The starting design is an 81-residue helical minibinder that rests its first two helices against the chaperone modulator CbpM from Gammaproteobacteria.

Target sequence: MADEFEVTFTVTEFCRYVGISHDELQEIVGLGVVEPKKTQTTEWCFDHEALCVVRRATQLHRELDLDWSGIAVALTLMGNIEQLRDENQRLRRQLRRFLTDRPAS

Starting binder: PSEEEIKERIKQALAAGFLALMYARGVNIHKAARLARRLHKGNFPTDEELREELSEDLGEETAEELIKLLRVVIEAAKAVN

All structures and binding effects here are computed, not measured in a laboratory.

Binder helix 1 lays Ala16, Ala20, Tyr23 and Ala24 along a hydrophobic surface formed by target Val73, Ala74, Leu77, Met78 and Ile81. The binder's Arg9 and Gln12, together with helix 2, engage target residues Glu63 to Asp67, which include an acidic loop. Below, residues belong to the binder unless marked as the target's. Each variant is compared with the parent sequence, the best design so far, and is carried forward only where stated.

How does Thr62→Glu affect this binder compared with the starting design?

Result: It is predicted to match it. Position 62 lies on helix 4, where neither side chain makes lasting contact with the target.

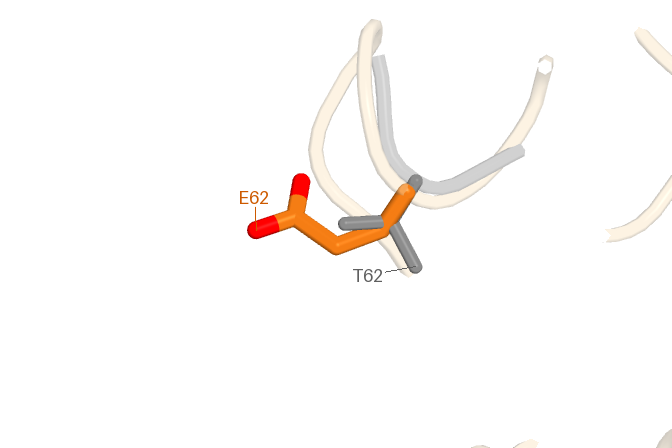
Thr62→Glu, with the old side chain gray and the new one orange; target residues, blue in these close-ups, are too distant to appear. The close-ups each come from a single predicted structure, whose polar contacts are dashed; only those that persist from model to model count as bonds in the text.

Should Ala20→Trp + His30→Lys + Ala33→Trp go into affinity maturation?

Result: No; predicted binding weakens, and the variant cannot be placed reliably. In the parent, Ala20 rests on target Leu77, Ala33 meets target Glu63 and Leu64, and His30 hydrogen-bonds to target Glu63. The tryptophans may be too bulky for these sites.

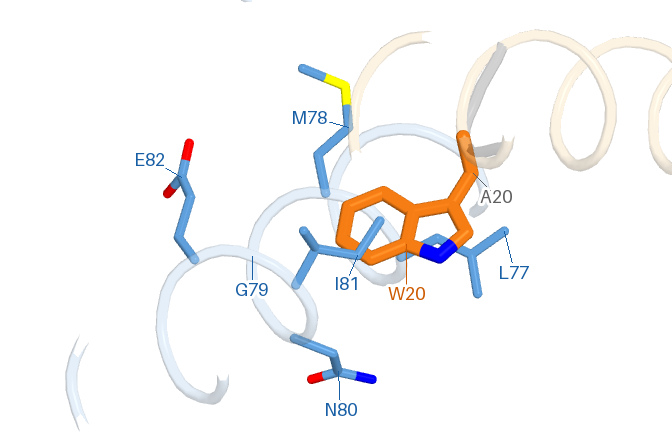
Ala20→Trp, overlaid on the parent's pose, near target Leu77, Met78 and Ile81.

Is the Gly26→Glu variant predicted to be the better binder?

Result: Yes, predicted better, and it becomes the parent sequence. The loop glycine only grazes target Arg85, whereas glutamate forms a salt bridge with it. That charge pairing apparently outweighs two lost hydrogen bonds, from the Ala24 backbone to target Arg85 and from His40 to the backbone of target Asp65.

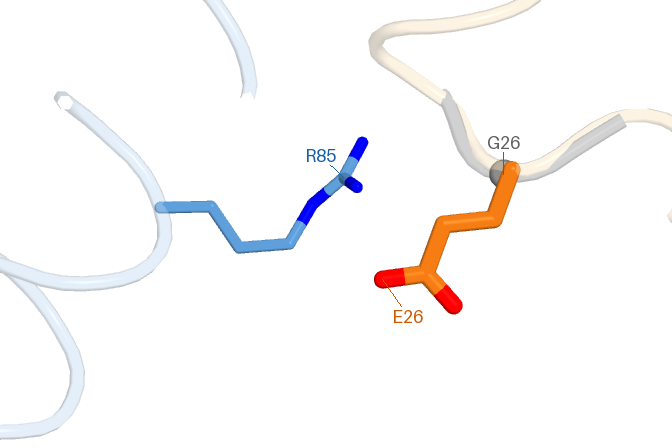
Gly26→Glu beside target Arg85.

How does Gln12→Met + Ala20→Thr + Tyr23→Phe + His30→Tyr compare with the parent sequence?

Result: It is predicted to fall far short, with no dependable binding pose. Phenylalanine lacks the hydroxyl of Tyr23, which hydrogen-bonds to target Arg56 and Glu82. The hydrogen-bonding Gln12 and His30 are also replaced and Ala20 is enlarged, so no single substitution can be blamed.

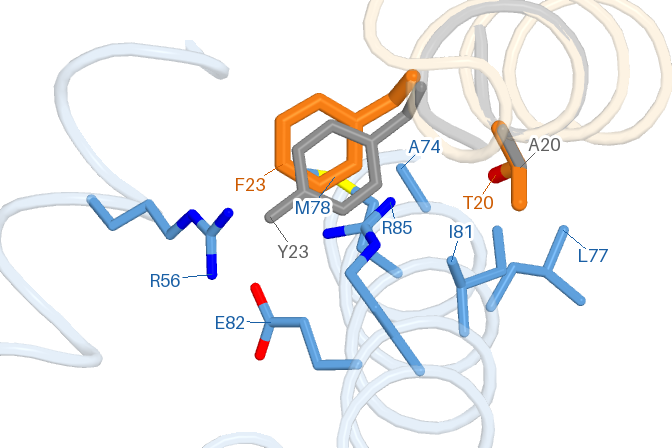
Tyr23→Phe and Ala20→Thr, overlaid on the parent's pose, near target Arg56, Leu77 and Glu82.

Does Ala16→Leu + Ala20→Ile + Glu26→Arg + Arg37→Met belong in affinity maturation?

Result: No; modelled binding drops sharply and the placement becomes uncertain. Two interface alanines grow, while the charges that pair with target Arg85 and Asp65 are reversed and removed, respectively. Crowding and poorer charge matching could both contribute.

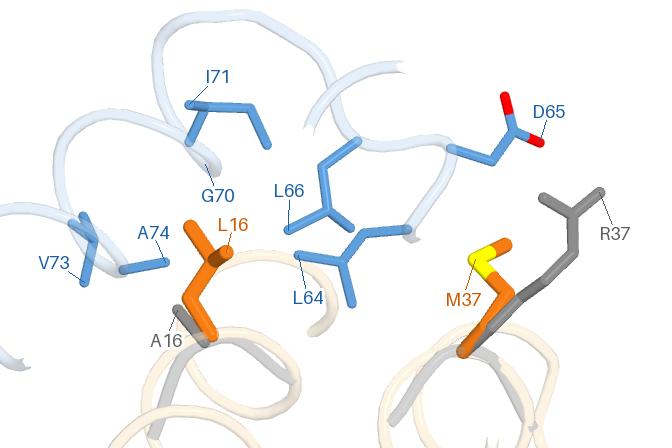
Ala16→Leu and Arg37→Met, overlaid on the parent's pose, near target Asp65, Val73 and Ala74.

Is Ala20→Trp alone predicted to give the better binder?

Result: No, predicted far worse. This one substitution is enough to leave the complex without a reliable structure. Alanine's methyl group fits against target Leu77, and a large indole ring probably keeps the two helices from approaching closely.

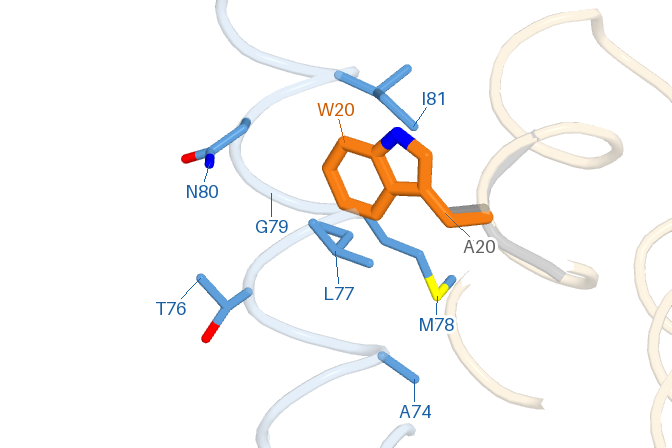
Ala20→Trp, overlaid on the parent's pose, near target Ala74, Leu77 and Met78.

What does Ile6→Arg do relative to the parent sequence?

Result: It is predicted to outperform the parent and is carried forward. Neither residue at this helix 1 position touches the target consistently, so the contacts do not explain the gain.

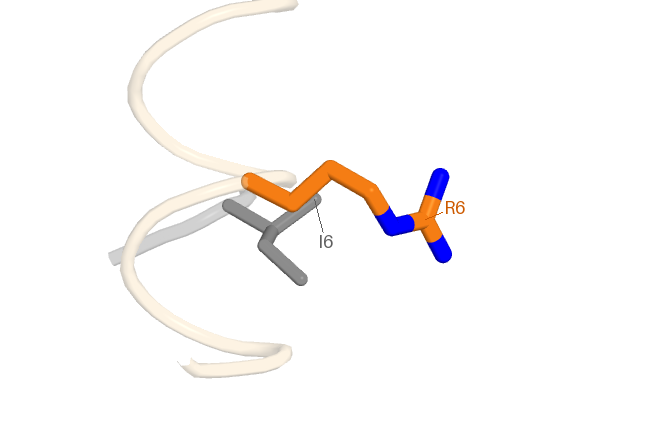
Ile6→Arg, with no target residue close enough to draw.

Should Gly17→Ala go into affinity maturation?

Result: Optional; predicted binding is about the same, and glycine stays. Both residues merely brush target Leu77 from helix 1. Elsewhere, Ala33 gains packing against target Glu63 while Leu19 loses it against target Leu64.

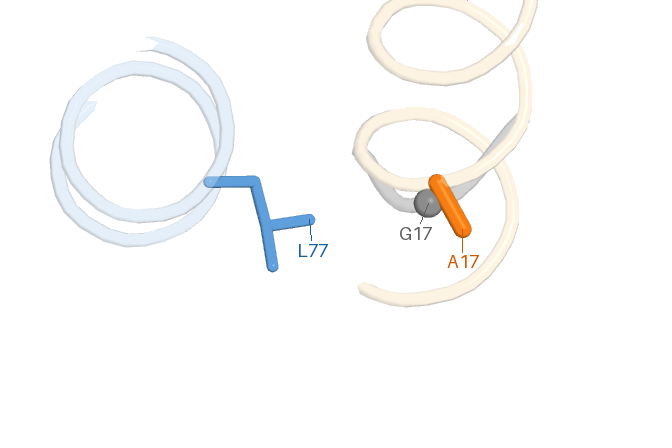
Gly17→Ala beside target Leu77.

Is Ala16→Ser + Leu19→Val + Ala20→Leu + Tyr23→Asn expected to bind better?

Result: No, predicted much worse, with no trustworthy pose. All four positions on helix 1 meet hydrophobic target residues in the parent. Losing the Tyr23 ring against target Met78 and Ile81 is one plausible cause, and crowding at position 20 is another.

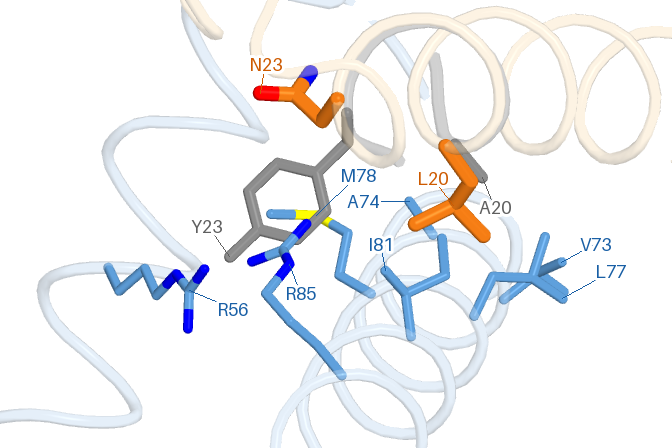
Tyr23→Asn and Ala20→Leu, overlaid on the parent's pose, near target Leu77, Met78 and Ile81.

How does Ala13→Thr + Gly17→Ile + Asn81→Asp fare against the parent sequence?

Result: It is predicted to do better, and all three substitutions are kept. Position 13 on helix 1 and position 81 at the chain's end make no stable target contact, and Ile17 still only skims target Leu77. His40 regains its hydrogen bond to the backbone of target Asp65, which may help, but no one substitution can be credited.

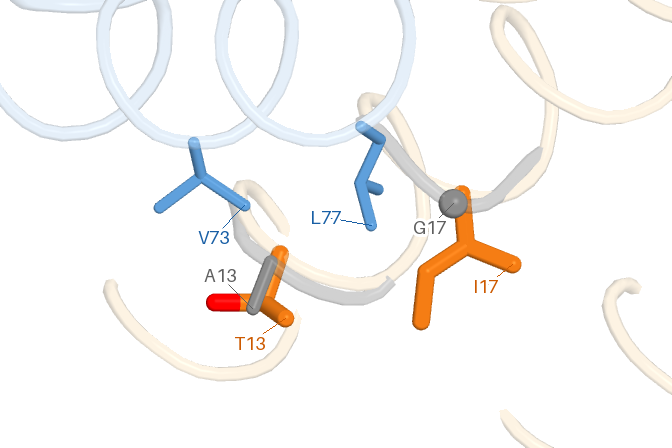
Gly17→Ile and Ala13→Thr near target Val73 and Leu77.

Is Gln12→Ser worth taking into affinity maturation?

Result: No; it is expected to undermine binding. Gln12 lies against target Leu66 and hydrogen-bonds to the backbone of target Asp67. Serine seems too short to do either, and new packing between Ala15 and target Leu66 does not appear to compensate.

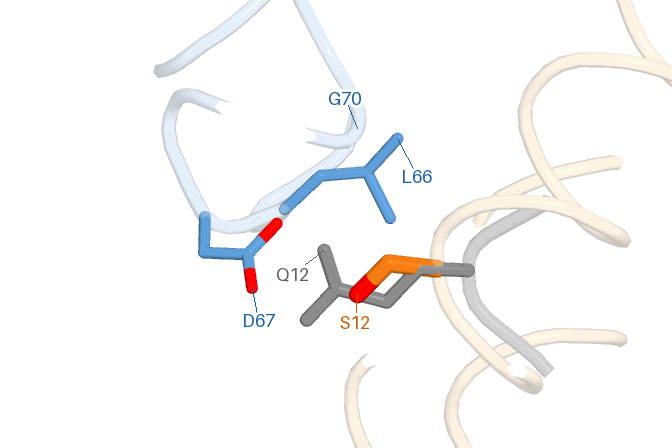
Gln12→Ser beside target Leu66, Asp67 and Gly70.

Is the Gln12→Asn + Ile29→Val + Ala36→Trp + Lys41→Arg variant predicted to be the better binder?

Result: No, predicted far worse, and its position on the target is unresolved. Asparagine shortens the reach of position 12, and tryptophan adds bulk where Ala36 just reaches target Leu64. Trimming the lightly engaged Ile29 and keeping a positive charge opposite target Asp65 look milder, though their effects cannot be separated.

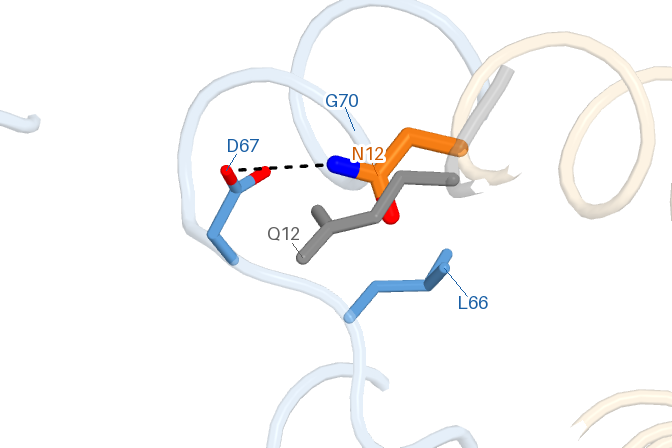
Gln12→Asn beside target Leu66, Asp67 and Gly70.

How does His30→Asn + Ala33→Met + Arg37→Val affect the binder?

Result: It is predicted to underperform the parent badly, without a credible pose. These helix 2 positions hold target Glu63, Leu64 and Asp65 in the parent. Valine cannot reproduce the salt bridge from Arg37 to target Asp65, and methionine may overfill the space at position 33.

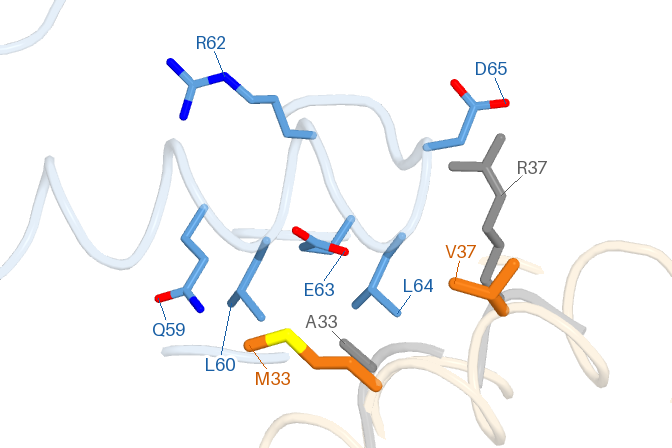
Arg37→Val and Ala33→Met near target Glu63, Leu64 and Asp65.

Should Ala16→His + Ala24→Tyr + Glu26→Gln go into affinity maturation?

Result: No; computed binding is much poorer, and no reliable arrangement emerges. Rings replace Ala16, against target Val73 and Ala74, and Ala24, against target Ile81, possibly causing clashes. Neutral glutamine also cannot form the salt bridge to target Arg85.

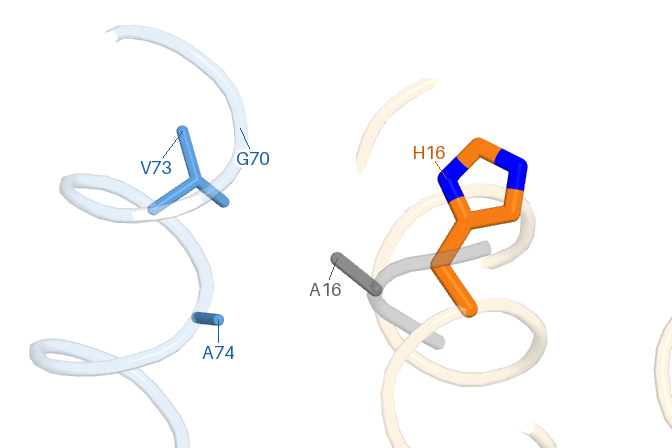
Ala16→His beside target Gly70, Val73 and Ala74.

Is Ile10→Leu + Gly59→Pro + Leu69→Glu + Arg71→Lys predicted to give the better binder?

Result: Yes, predicted better, making this the parent sequence. These positions, in helix 1, a loop and helix 4, have no persistent target contact before or after, and His40 loses its hydrogen bond to target Asp65. The contacts offer no explanation, though an effect on the binder's own fold is possible.

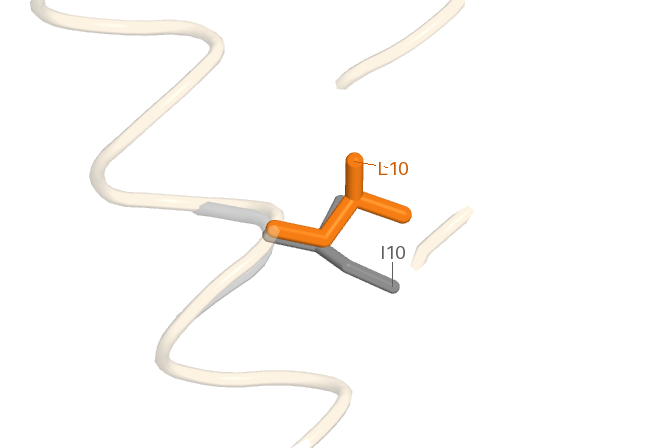
Ile10→Leu, with no target residue within drawing range.

How does Ile29→Met compare with the parent sequence?

Result: It is predicted to be comparable, so isoleucine remains. Ile29, on helix 2, nestles against target Leu60, whereas methionine only brushes target Met78. The His40 hydrogen bond to target Asp65 returns, perhaps offsetting the lost packing.

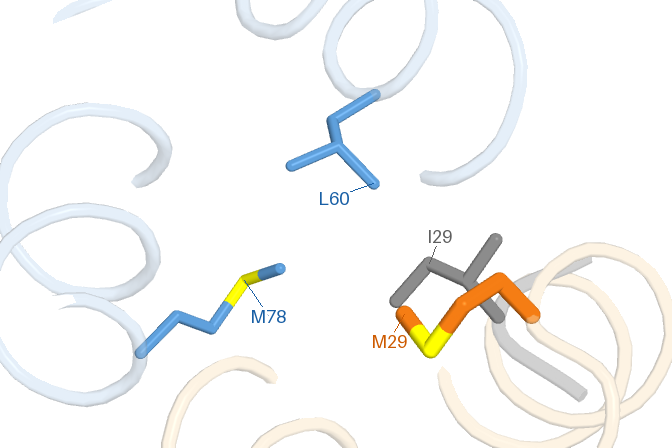
Ile29→Met near target Leu60 and Met78.

Does Thr13→Ile + Ala16→Val + Leu19→Phe + Glu26→Gly belong in affinity maturation?

Result: No; predicted binding falls despite added packing. Val16 extends its contacts to target Gly70, and Phe19 presses on target Leu60, Leu64 and Met78, where leucine makes only glancing contacts. Position 13 stays uninvolved, and position 26 only grazes target Arg85 in both this parent and the variant. Arg9 loses its salt bridge to target Asp67, which may account for the decline.

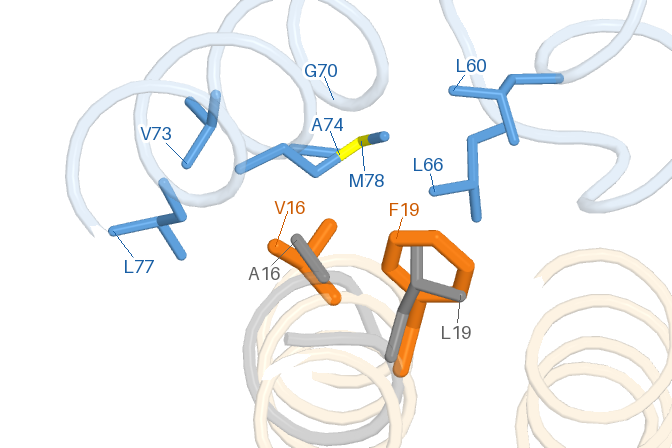
Ala16→Val and Leu19→Phe near target Leu60, Gly70, Val73 and Met78.

Is the Gln12→Ile variant predicted to be the better binder?

Result: No, predicted far worse, with no well-defined pose. Isoleucine's branched, nonpolar side chain cannot hydrogen-bond to the backbone of target Asp67. Together with the serine variant, this suggests that the site needs both glutamine's length and its polar tip.

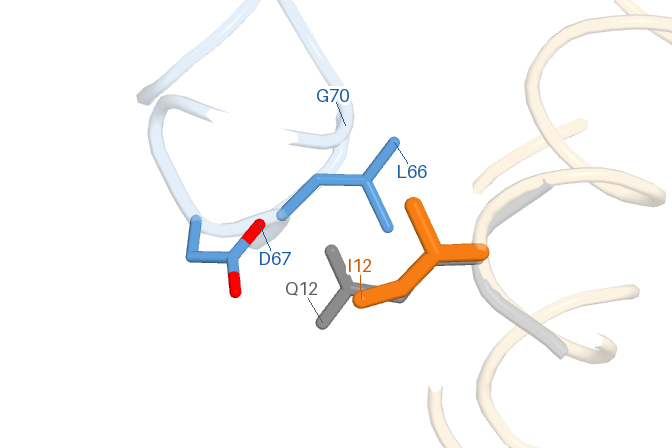
Gln12→Ile beside target Leu66, Asp67 and Gly70.

The best design overall carries Ile6→Arg + Ile10→Leu + Ala13→Thr + Gly17→Ile + Gly26→Glu + Gly59→Pro + Leu69→Glu + Arg71→Lys + Asn81→Asp. It is predicted to bind far better than the starting design, with a confidently modelled interface.

Final binder: PSEEERKERLKQTLAAIFLALMYAREVNIHKAARLARRLHKGNFPTDEELREELSEDLPEETAEELIKELKVVIEAAKAVD

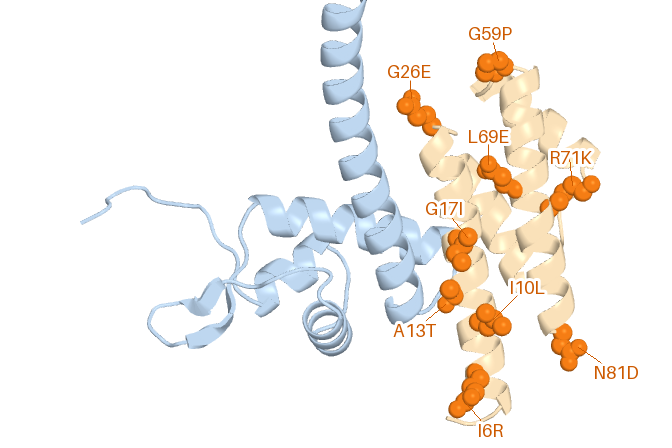
The final complex, with the target pale blue, the binder pale orange and side chains that differ from the start as orange spheres.

Against CbpM, the predictions favor a helix with small side chains at positions 16, 20 and 24 facing the target's hydrophobic surface, and Tyr23 supplying both a ring and hydrogen bonds. Around the target's acidic loop, they favor positive charges at 9, 37 and 41, a long polar Gln12, a hydrogen-bonding His30 and a compact Ala33, with Ile29 and His40 adding packing. The evidence is clearest for Gln12 and Ala20, each changed alone; most of the rest comes from combined substitutions and modelled contacts.

Predicted gains come from the rim and beyond, including glutamate at 26 near target Arg85, although its salt bridge does not persist in the final design. The predictions therefore favor keeping the central contacts and avoiding bulk at the interface alanines, a short or nonpolar residue at 12, and loss of the charges that pair with target Asp65 and Asp67.